# Designing a minibinder against a DUF1934 protein

Our target was a DUF1934 domain-containing protein from Brevibacillus.

Target sequence: MQNVTIQLVITHTADRQTERTELRYPGRAANRENGWYFSYTEQVEGIGEVGTILKIALSEVTLLRQGKLQMKQVFAKGKSSECHYVSPHGRFRMETYTRMLRIEREEERPAAIRTQYQLWLDGQYLGEYELDVRIDWE

Starting binder: MKKGYKLIYQEPIPAQYGGDFVALFEFTDEVRKALGSDDVEFRYKPIYSKEQKRMFFLVSVFRR

Predicted starting complex, target first:
């Protein structure tokens, strides 16, 4: 396992407006046969610590949350994915449609991701999202 | 649409980031506890508040 810094920028566009959120976490990276795995701990308001895994495969990215929040979100260009997003207060059916996924690599290691996607909760459209991830290798 | 459900009120809930719909979960949970879990349904619409310069989910509460 190797230490990294994970920088995330999330953009939410709806109602003809855009909101941007920036996050930064220390994390650990592991290479596996099926891709690179990145683990970090998020601080989620109202919940506390949530363990998160970001898996980067050849043409697919998976965001997995475990603990008090449970979620599996898969990004693959032109594909839909569905999961139940579970919390102490209930659950939603979450649907993600990936419009675009770009994975940048340096020396066979992921360096950055950009994905643009649409999100639904319980079949209700929430807008356009973009996730930008940068991996700062030590 | 749902049979027999009528809109009873709407509440703007902050659209938190972090993959977080926590404020939304908490609000809908409290409504279900107050009005009966089987008797309410929700609709969510993202809206931008110019006054607060941030995104909200406008939650519509329906009751039968």
């Amino acid at each position: 396992m190797q230490n990294v810094t994970i920088q995330l920028v999330i953009t939410h566009t709806a109602d003809r407006q855009t909101e941007r959120t920036e996050l930064r976490y220390p994390g650990r990276a592991a290479n596996r046969e099926n891709g690179w795995y990145f683990s970090y701990t998020e601080q989620v308001e109202g919940i506390g610590e949530v363990g998160t895994i970001l898996k980067i495969a050849l043409s697919e990215v998976t965001l997995l949350r475990q603990g008090k929040l449970q979620m599996k979100q898969v990004f693959a260009k032109g594909k839909s994915s569905e999961c139940h997003y579970v919390s102490p207060h209930g659950r939603f059916r979450m649907e993600t449609y990936t419009r675009m996924l770009r994975i940048e690599r340096e020396e066979e290691r992921p360096a950055a991701i950009r994905t643009q996607y649409q999100l639904w909760l319980d079949g209700q459209y929430l807008g356009e999202y973009e996730l930008d991830v940068r991996i700062d290798w030590e | 649409m749902k049979k027999g459900y009528k809109l009873i009120y709407q509440e703007p809930i902050p659209a938190q980031y972090g993959g977080d719909f926590v404020a939304l979960f908490e609000f809908t949970d409290e409504v279900r506890k107050a009005l009966g879990s089987d008797d309410v349904e929700f609709r969510y619409k993202p809206i931008y508040s110019k006054e607060q310069k941030r995104m909200f989910f406008l939650v519509s509460v329906f009751r039968r």

Every structure and binding outcome here was predicted by computation, with no affinity measurements behind it.

## The first helix and the strands

Step 1 paired p.Asp20His, in the binder's first helix, with p.Tyr44Arg, in its second strand. Applied to the starting sequence, our first working design, they were predicted to strongly disfavor binding. Asp20 had touched target Val44 and formed a salt bridge with target Arg65, while Tyr44 had rested against target Gln124 and made a backbone hydrogen bond to it. The variant could not be placed reliably on the target, and we cannot say which mutation was responsible. Neither was kept.

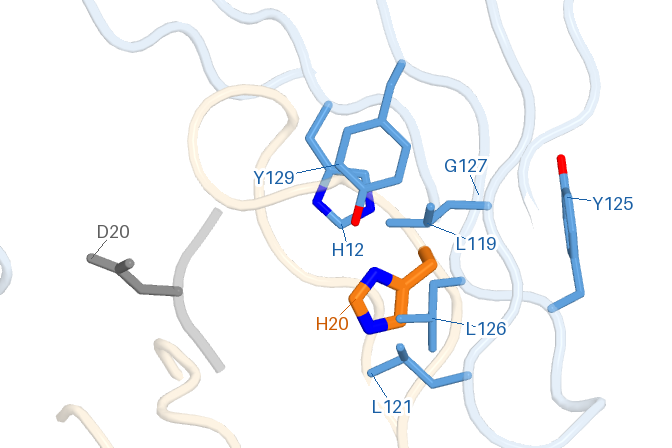
Here p.Asp20His is overlaid on the earlier pose near target His12, Leu126 and Tyr129, with the old side chain gray, the new one orange and target residues blue. Only one of the repeated predictions is pictured each time, with dashes for its possible hydrogen bonds; a bond that most other predictions lack is treated as absent in the text.

Step 2, p.Tyr44Asn with p.Arg54Lys, was a large predicted loss for binding and was dropped. No dependable pose emerged. Arg54, on the binder's third strand, had only grazed target Glu19, and lysine preserved its charge. That makes removing the aromatic ring beside target Gln124 the likelier cause, although the pair did not isolate it.

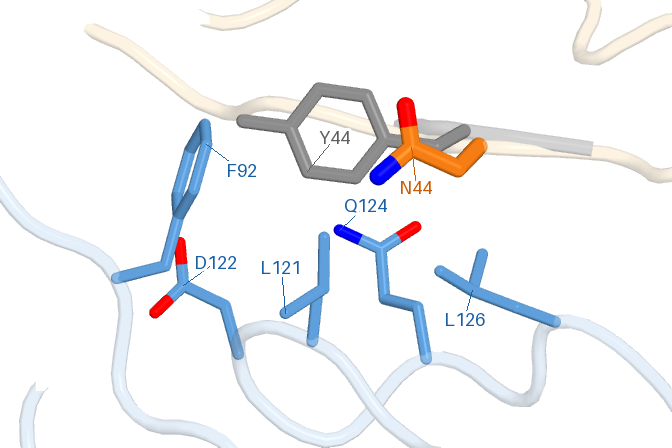
The p.Tyr44Asn mutation is laid onto the earlier pose beside target Phe92, Gln124 and Leu126.

Following p.Phe57Tyr in step 3, the complex showed essentially unchanged predicted binding, so the working design stood. This third-strand ring still lay against target Leu126, and its new hydroxyl hydrogen-bonded to target Tyr129. Elsewhere, binder Phe25 exchanged target His89 and Gly90 for Leu121, and binder Asp20 lost target Val44. Those shifts may have offset the added bond.

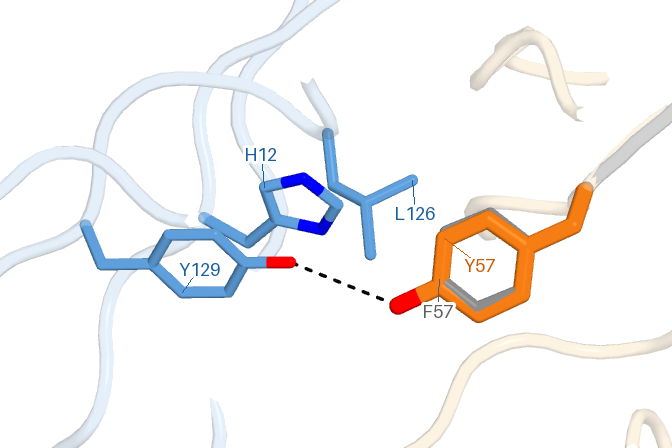
We see p.Phe57Tyr with target His12, Leu126 and Tyr129.

In step 4, p.Pro46Phe was predicted to strongly disfavor binding and was rejected. The second-strand proline had nestled against target Ala14 and Leu126, whereas the variant had no trustworthy placement. Perhaps the bulky ring did not fit, or perhaps the strand depended on the way proline restricts the backbone.

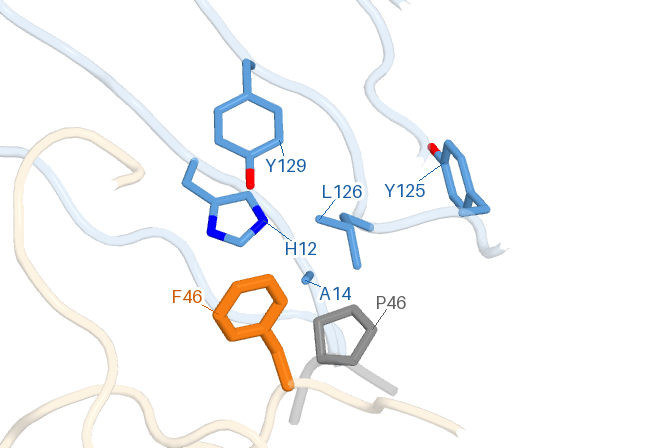
This is p.Pro46Phe near target His12, Ala14 and Leu126.

Step 5, p.Phe21Gln with p.Phe25Gln, was a severe loss for modelled binding and went no further. From the helix, Phe21 had reached target Tyr85, Phe92, Leu119, Leu121 and Leu126, while Phe25 had covered target Ser87 and the stretch from His89 to Phe92. The variant's pose was unresolved. Polar amides were probably poor substitutes against so much nonpolar surface, though their separate effects are unknown.

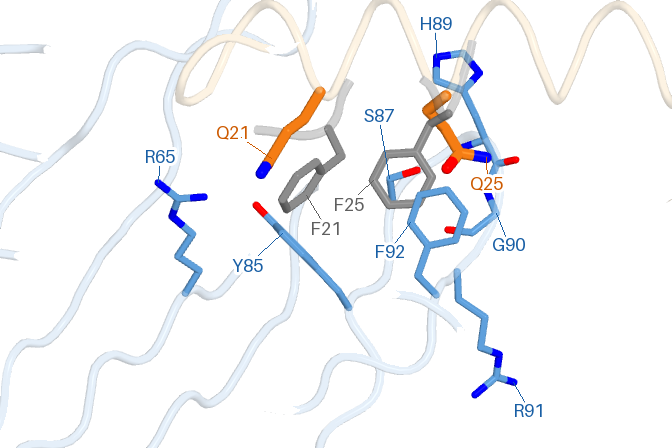
Both p.Phe21Gln and p.Phe25Gln are superimposed on the earlier pose near target Tyr85, His89 and Phe92.

After p.Met55Tyr in step 6, the complex showed impaired predicted binding, and methionine stayed. On the third strand, it had contacted target His12, Ala14 and Glu19, with a backbone hydrogen bond to Glu19. Tyrosine kept that packing, extended it to target Gln17 and bonded to the backbone of Ala14 and Gln17. However, the Glu19 bond disappeared, and binder Phe25 lost target Gly90 and Arg91. Accommodating a rigid ring may have disturbed the wider fit.

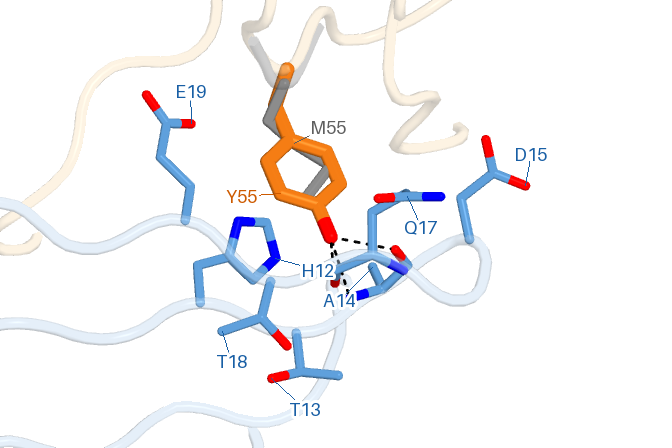
Here p.Met55Tyr appears with target His12, Ala14, Gln17 and Glu19.

## The helix and the loop before it

Step 7 applied p.Tyr17Asn and p.Phe25Tyr to the working design, and they heavily disfavored computed binding. Tyr17, in the binder's loop, had lain across target Ile10, Thr21 and Leu23, a surface that a small, polar asparagine would probably cover poorly. Without a credible pose, that effect could not be separated from the change facing target Phe92. Both mutations were discarded.

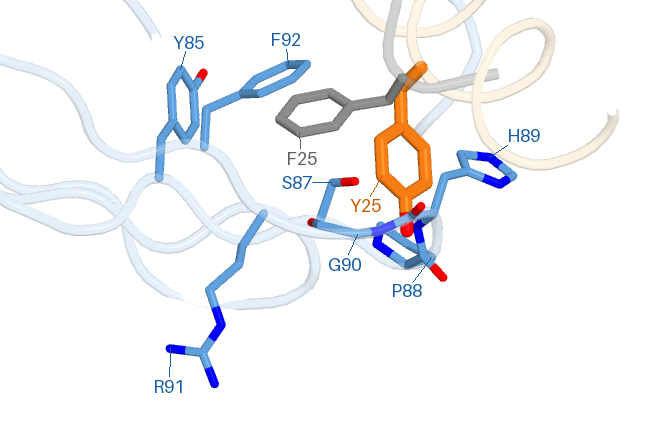
The p.Phe25Tyr mutation is placed on the earlier pose beside target Ser87, His89 and Phe92.

Step 8, p.Phe25Tyr alone, was a predicted loss for binding and was not retained. Tyrosine hydrogen-bonded to the backbone of target His89 and still covered His89 through Phe92, but lost target Ser87. A hydroxyl must give up water to enter an interface, and the new bond may not have repaid that cost. The milder setback also suggested that p.Tyr17Asn had contributed in step 7.

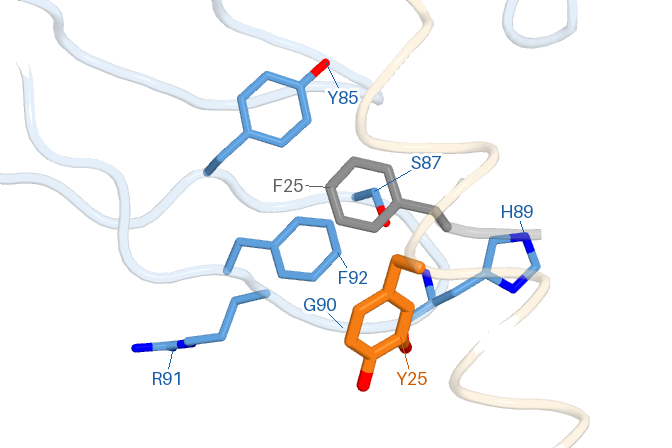
We see p.Phe25Tyr among target Ser87, His89, Gly90 and Phe92.

## Around target Gln124 and Tyr85

Following p.Arg43His in step 9, predicted binding was about the same, and arginine remained. Either side chain at this second-strand position leaned on target Gln124, so arginine's length and charge seemed dispensable. Other contacts shifted without net benefit: binder Phe57 gained target His12, for example, while binder Phe25 lost target Gly90 and Arg91.

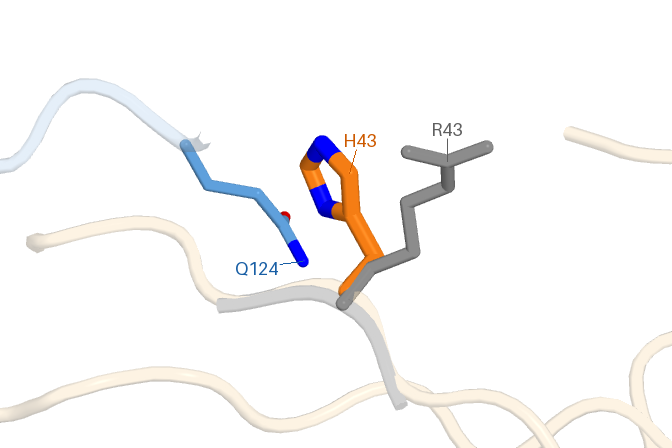
This view shows p.Arg43His beside target Gln124.

In step 10, p.Asp20Gln was predicted to strongly favor binding, and it entered the working design. Glutamine kept the contact with target Val44, gave up the salt bridge to target Arg65 and gained a backbone hydrogen bond to target Tyr85. Binder Phe57 also picked up target His12, while binder Phe25 lost target His89. So a salt bridge was expendable. A neutral amide may have been cheaper to bury beside valine, or may have let the helix settle more comfortably.

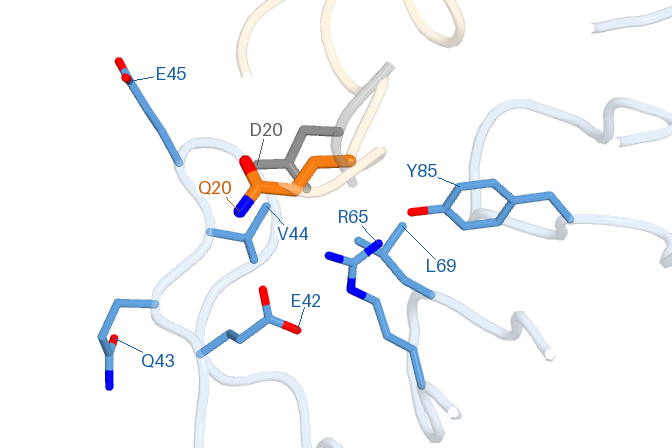
Here p.Asp20Gln is shown with target Val44, Arg65 and Tyr85.

Step 11, p.Tyr44Val with p.Phe57Tyr, was a loss for predicted binding against this new working design and was set aside. Valine preserved the backbone bond and packing with target Gln124, but touched target Leu126 in place of Phe92, which Tyr44 had reached in this design. Binder Tyr57 again bonded to target Tyr129. Since that mutation had been neutral on the earlier background, suspicion fell on the missing ring at position 44.

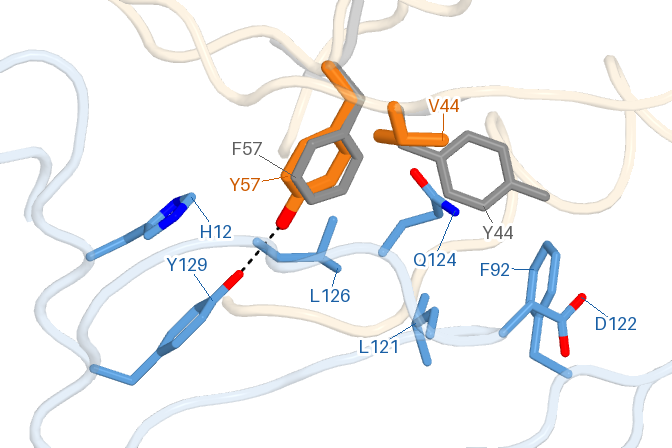
Both p.Tyr44Val and p.Phe57Tyr appear with target Phe92, Gln124, Leu126 and Tyr129.

## Around target Phe92 and Glu19

With p.Leu24Ala and p.Arg54Glu in step 12, the complex showed weaker modelled binding, and neither was adopted. Leu24, on the helix, had touched target Phe92, whereas alanine made no lasting contact. Position 54 still only brushed target Glu19, but now shared its negative charge. Lost packing or repulsion could explain the result, despite new contacts from binder Val22 to target Gly46 and Leu69.

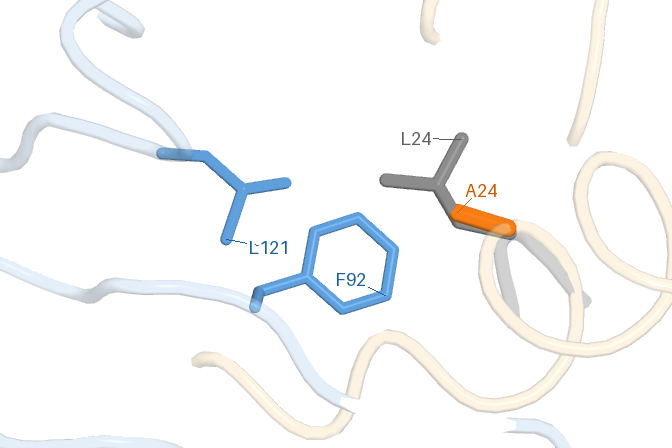
We see p.Leu24Ala next to target Phe92 and Leu121.

Applied to the working design in step 13, p.Thr28Trp and p.Met55Leu sharply disfavored predicted binding and were dropped. The helix threonine had scarcely reached target Phe92, while tryptophan lay against both it and Gly90. Leucine kept methionine's contacts with target His12, Ala14 and Glu19, including the backbone bond. The contacts did not explain this loss.

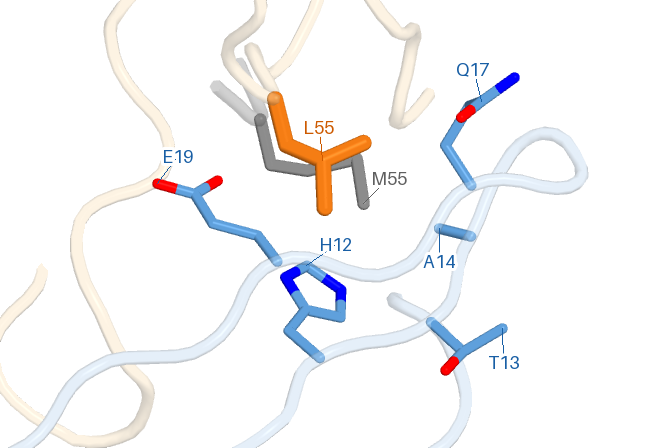
This is p.Met55Leu beside target His12, Ala14 and Glu19.

Step 14, p.Tyr48Phe, was a large computed loss for binding, so tyrosine stayed. This second-strand residue had rested on target Gln17 and made a backbone hydrogen bond to target Asp15. Removing just its hydroxyl left the binder without a reliable pose. Neither contact obviously required that group, so the cause was unclear.

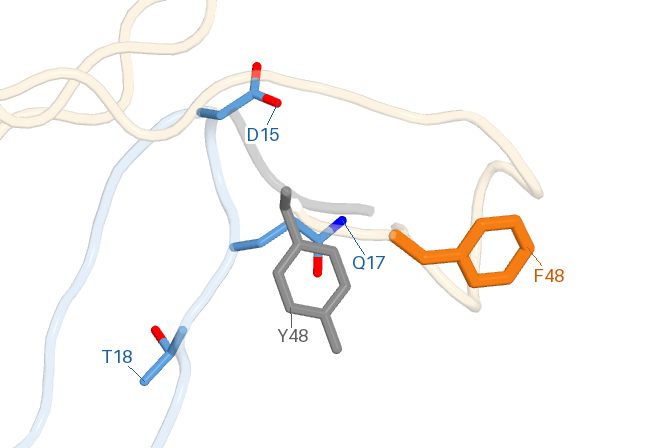
The p.Tyr48Phe mutation is overlaid on the earlier pose near target Asp15, Gln17 and Thr18.

## The target stretch from Tyr85 to Phe92

Following p.Phe25Tyr in step 15, now alongside binder Gln20, the complex showed greatly impaired predicted binding, and the mutation was rejected. Phenylalanine had contacted target Tyr85, Ser87, Gly90, Arg91 and Phe92. Tyrosine bonded to the Tyr85 backbone and touched Ser87, His89 and Phe92, leaving Gly90 and Arg91. Satisfying the hydroxyl may have drawn the ring out of a better position.

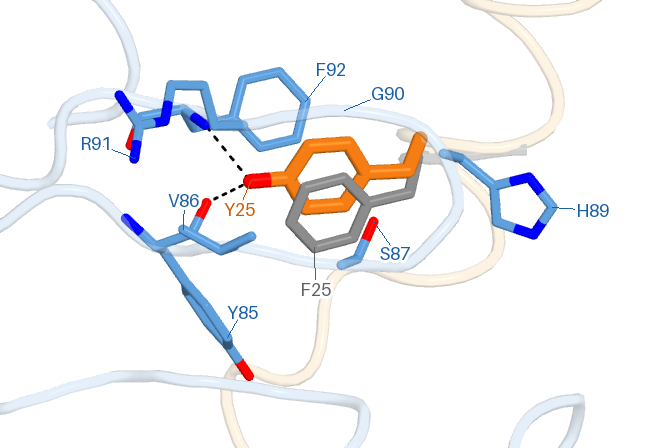
Here p.Phe25Tyr is shown with target Tyr85, Gly90, Arg91 and Phe92.

In step 16, p.Phe25Tyr and p.Phe42Tyr together were predicted to strongly disfavor binding and were left behind. Position 42, on the second strand, kept its backbone bond to target Gln124, while Tyr25 contacted only target His89 and Phe92. The previous step had shown a large loss from Tyr25 alone, so we learned little about Tyr42.

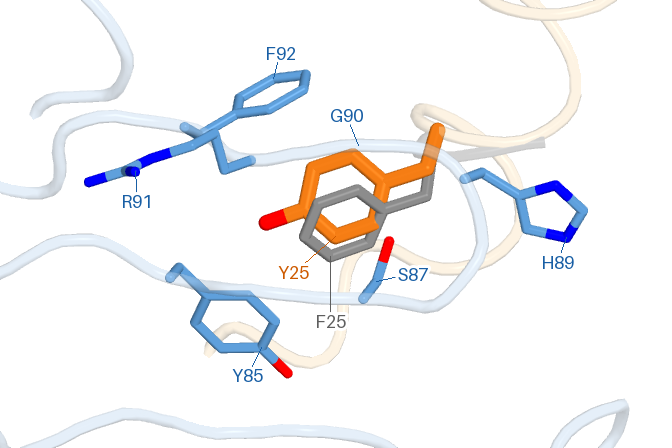
This view shows p.Phe25Tyr near target Tyr85, His89 and Phe92.

Step 17, p.Val22Glu with p.Phe57Lys, was a major loss for modelled binding and was not kept. On the helix, glutamate retained valine's contact with target Ile47 and added hydrogen bonds to target Tyr85 and Ser87. Lysine kept target Leu126 but lost His12, and binder Leu24 came away from target Phe92. Both mutations put charges against nonpolar side chains, which plausibly cost more than the bonds returned.

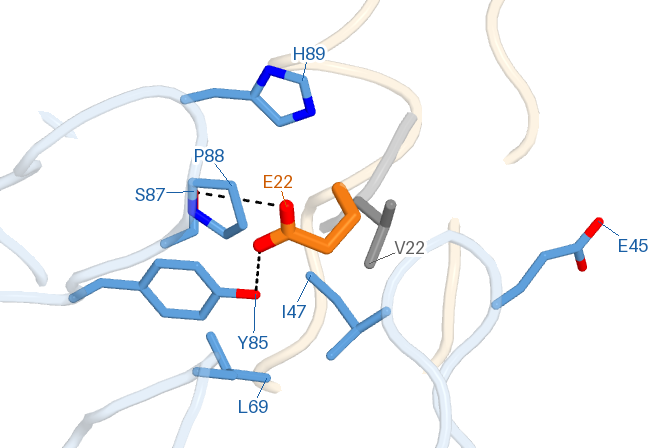
We see p.Val22Glu with target Ile47, Tyr85 and Ser87.

Following p.Phe25Leu and p.Tyr48Phe in step 18, the complex showed improved predicted binding, and both joined the working design. Leucine kept target Tyr85, Gly90, Arg91 and Phe92, releasing Ser87, while Phe48 preserved the contacts with target Asp15 and Gln17. Binder Tyr17 gained a hydrogen bond to target Arg65, and binder Val22 reached target Leu69. Meanwhile, backbone bonds vanished from binder Gly18 to Arg65 and from binder Gly19 and Gln20 to Tyr85, so the bond gained in step 10 was apparently not essential.

Recall that p.Tyr48Phe alone had fared badly. Leu25 therefore made the difference in that background, perhaps because a smaller nonpolar side chain let the helix reseat. Whether Phe48 added anything is unknown, since Leu25 was never tried alone.

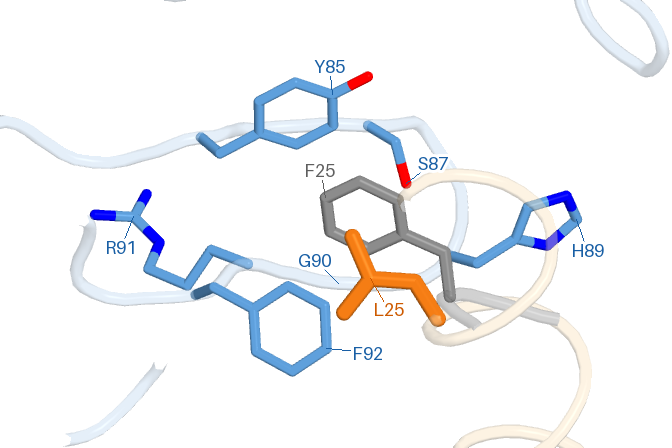
This is p.Phe25Leu among target Tyr85, Gly90, Arg91 and Phe92.

## The whole interface

The best design carried p.Asp20Gln, p.Phe25Leu and p.Tyr48Phe. It was predicted to bind far better than the start, with a confidently modelled interface.

Final binder: MKKGYKLIYQEPIPAQYGGQFVALLEFTDEVRKALGSDDVEFRYKPIFSKEQKRMFFLVSVFRR

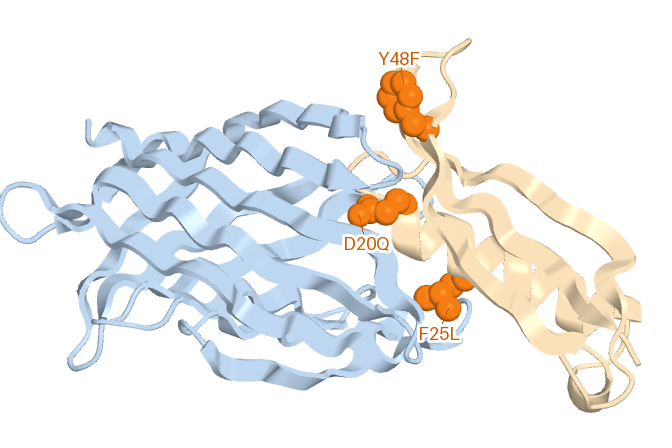
The whole final complex shows the target in pale blue and the binder in pale orange, with side chains that differ from the start as orange spheres.

So what did this target want? The predictions favored a nonpolar face on the binder's helix. Phe21 lay against target Tyr85, Phe92, Met94, Leu119, Leu121 and Leu126, Val22 met target Ile47 and Leu69, and Leu24 and Leu25 both met target Phe92. Neutral glutamine was preferred to aspartate at binder position 20. In the preceding loop, aromatic Tyr17 covered target Ile10, Thr21 and Leu23.

Along the binder's strands, the favored design made backbone hydrogen bonds from Phe42 and Tyr44 to target Gln124, and from Phe48 to target Asp15. The predictions supported a ring at position 44, compact proline at 46, flexible methionine at 55, and an aromatic side chain at 57 against target His12 and Leu126. Phe48 was supported only in company with Leu25.

They argued against tyrosine at binder positions 25 and 55 and phenylalanine at 46. Less directly, through paired mutations, they also argued against polar or charged replacements for the hydrophobic contacts. Extra hydrogen bonds repeatedly failed to improve predicted binding, and preserving a well-fitted nonpolar surface was the better guide.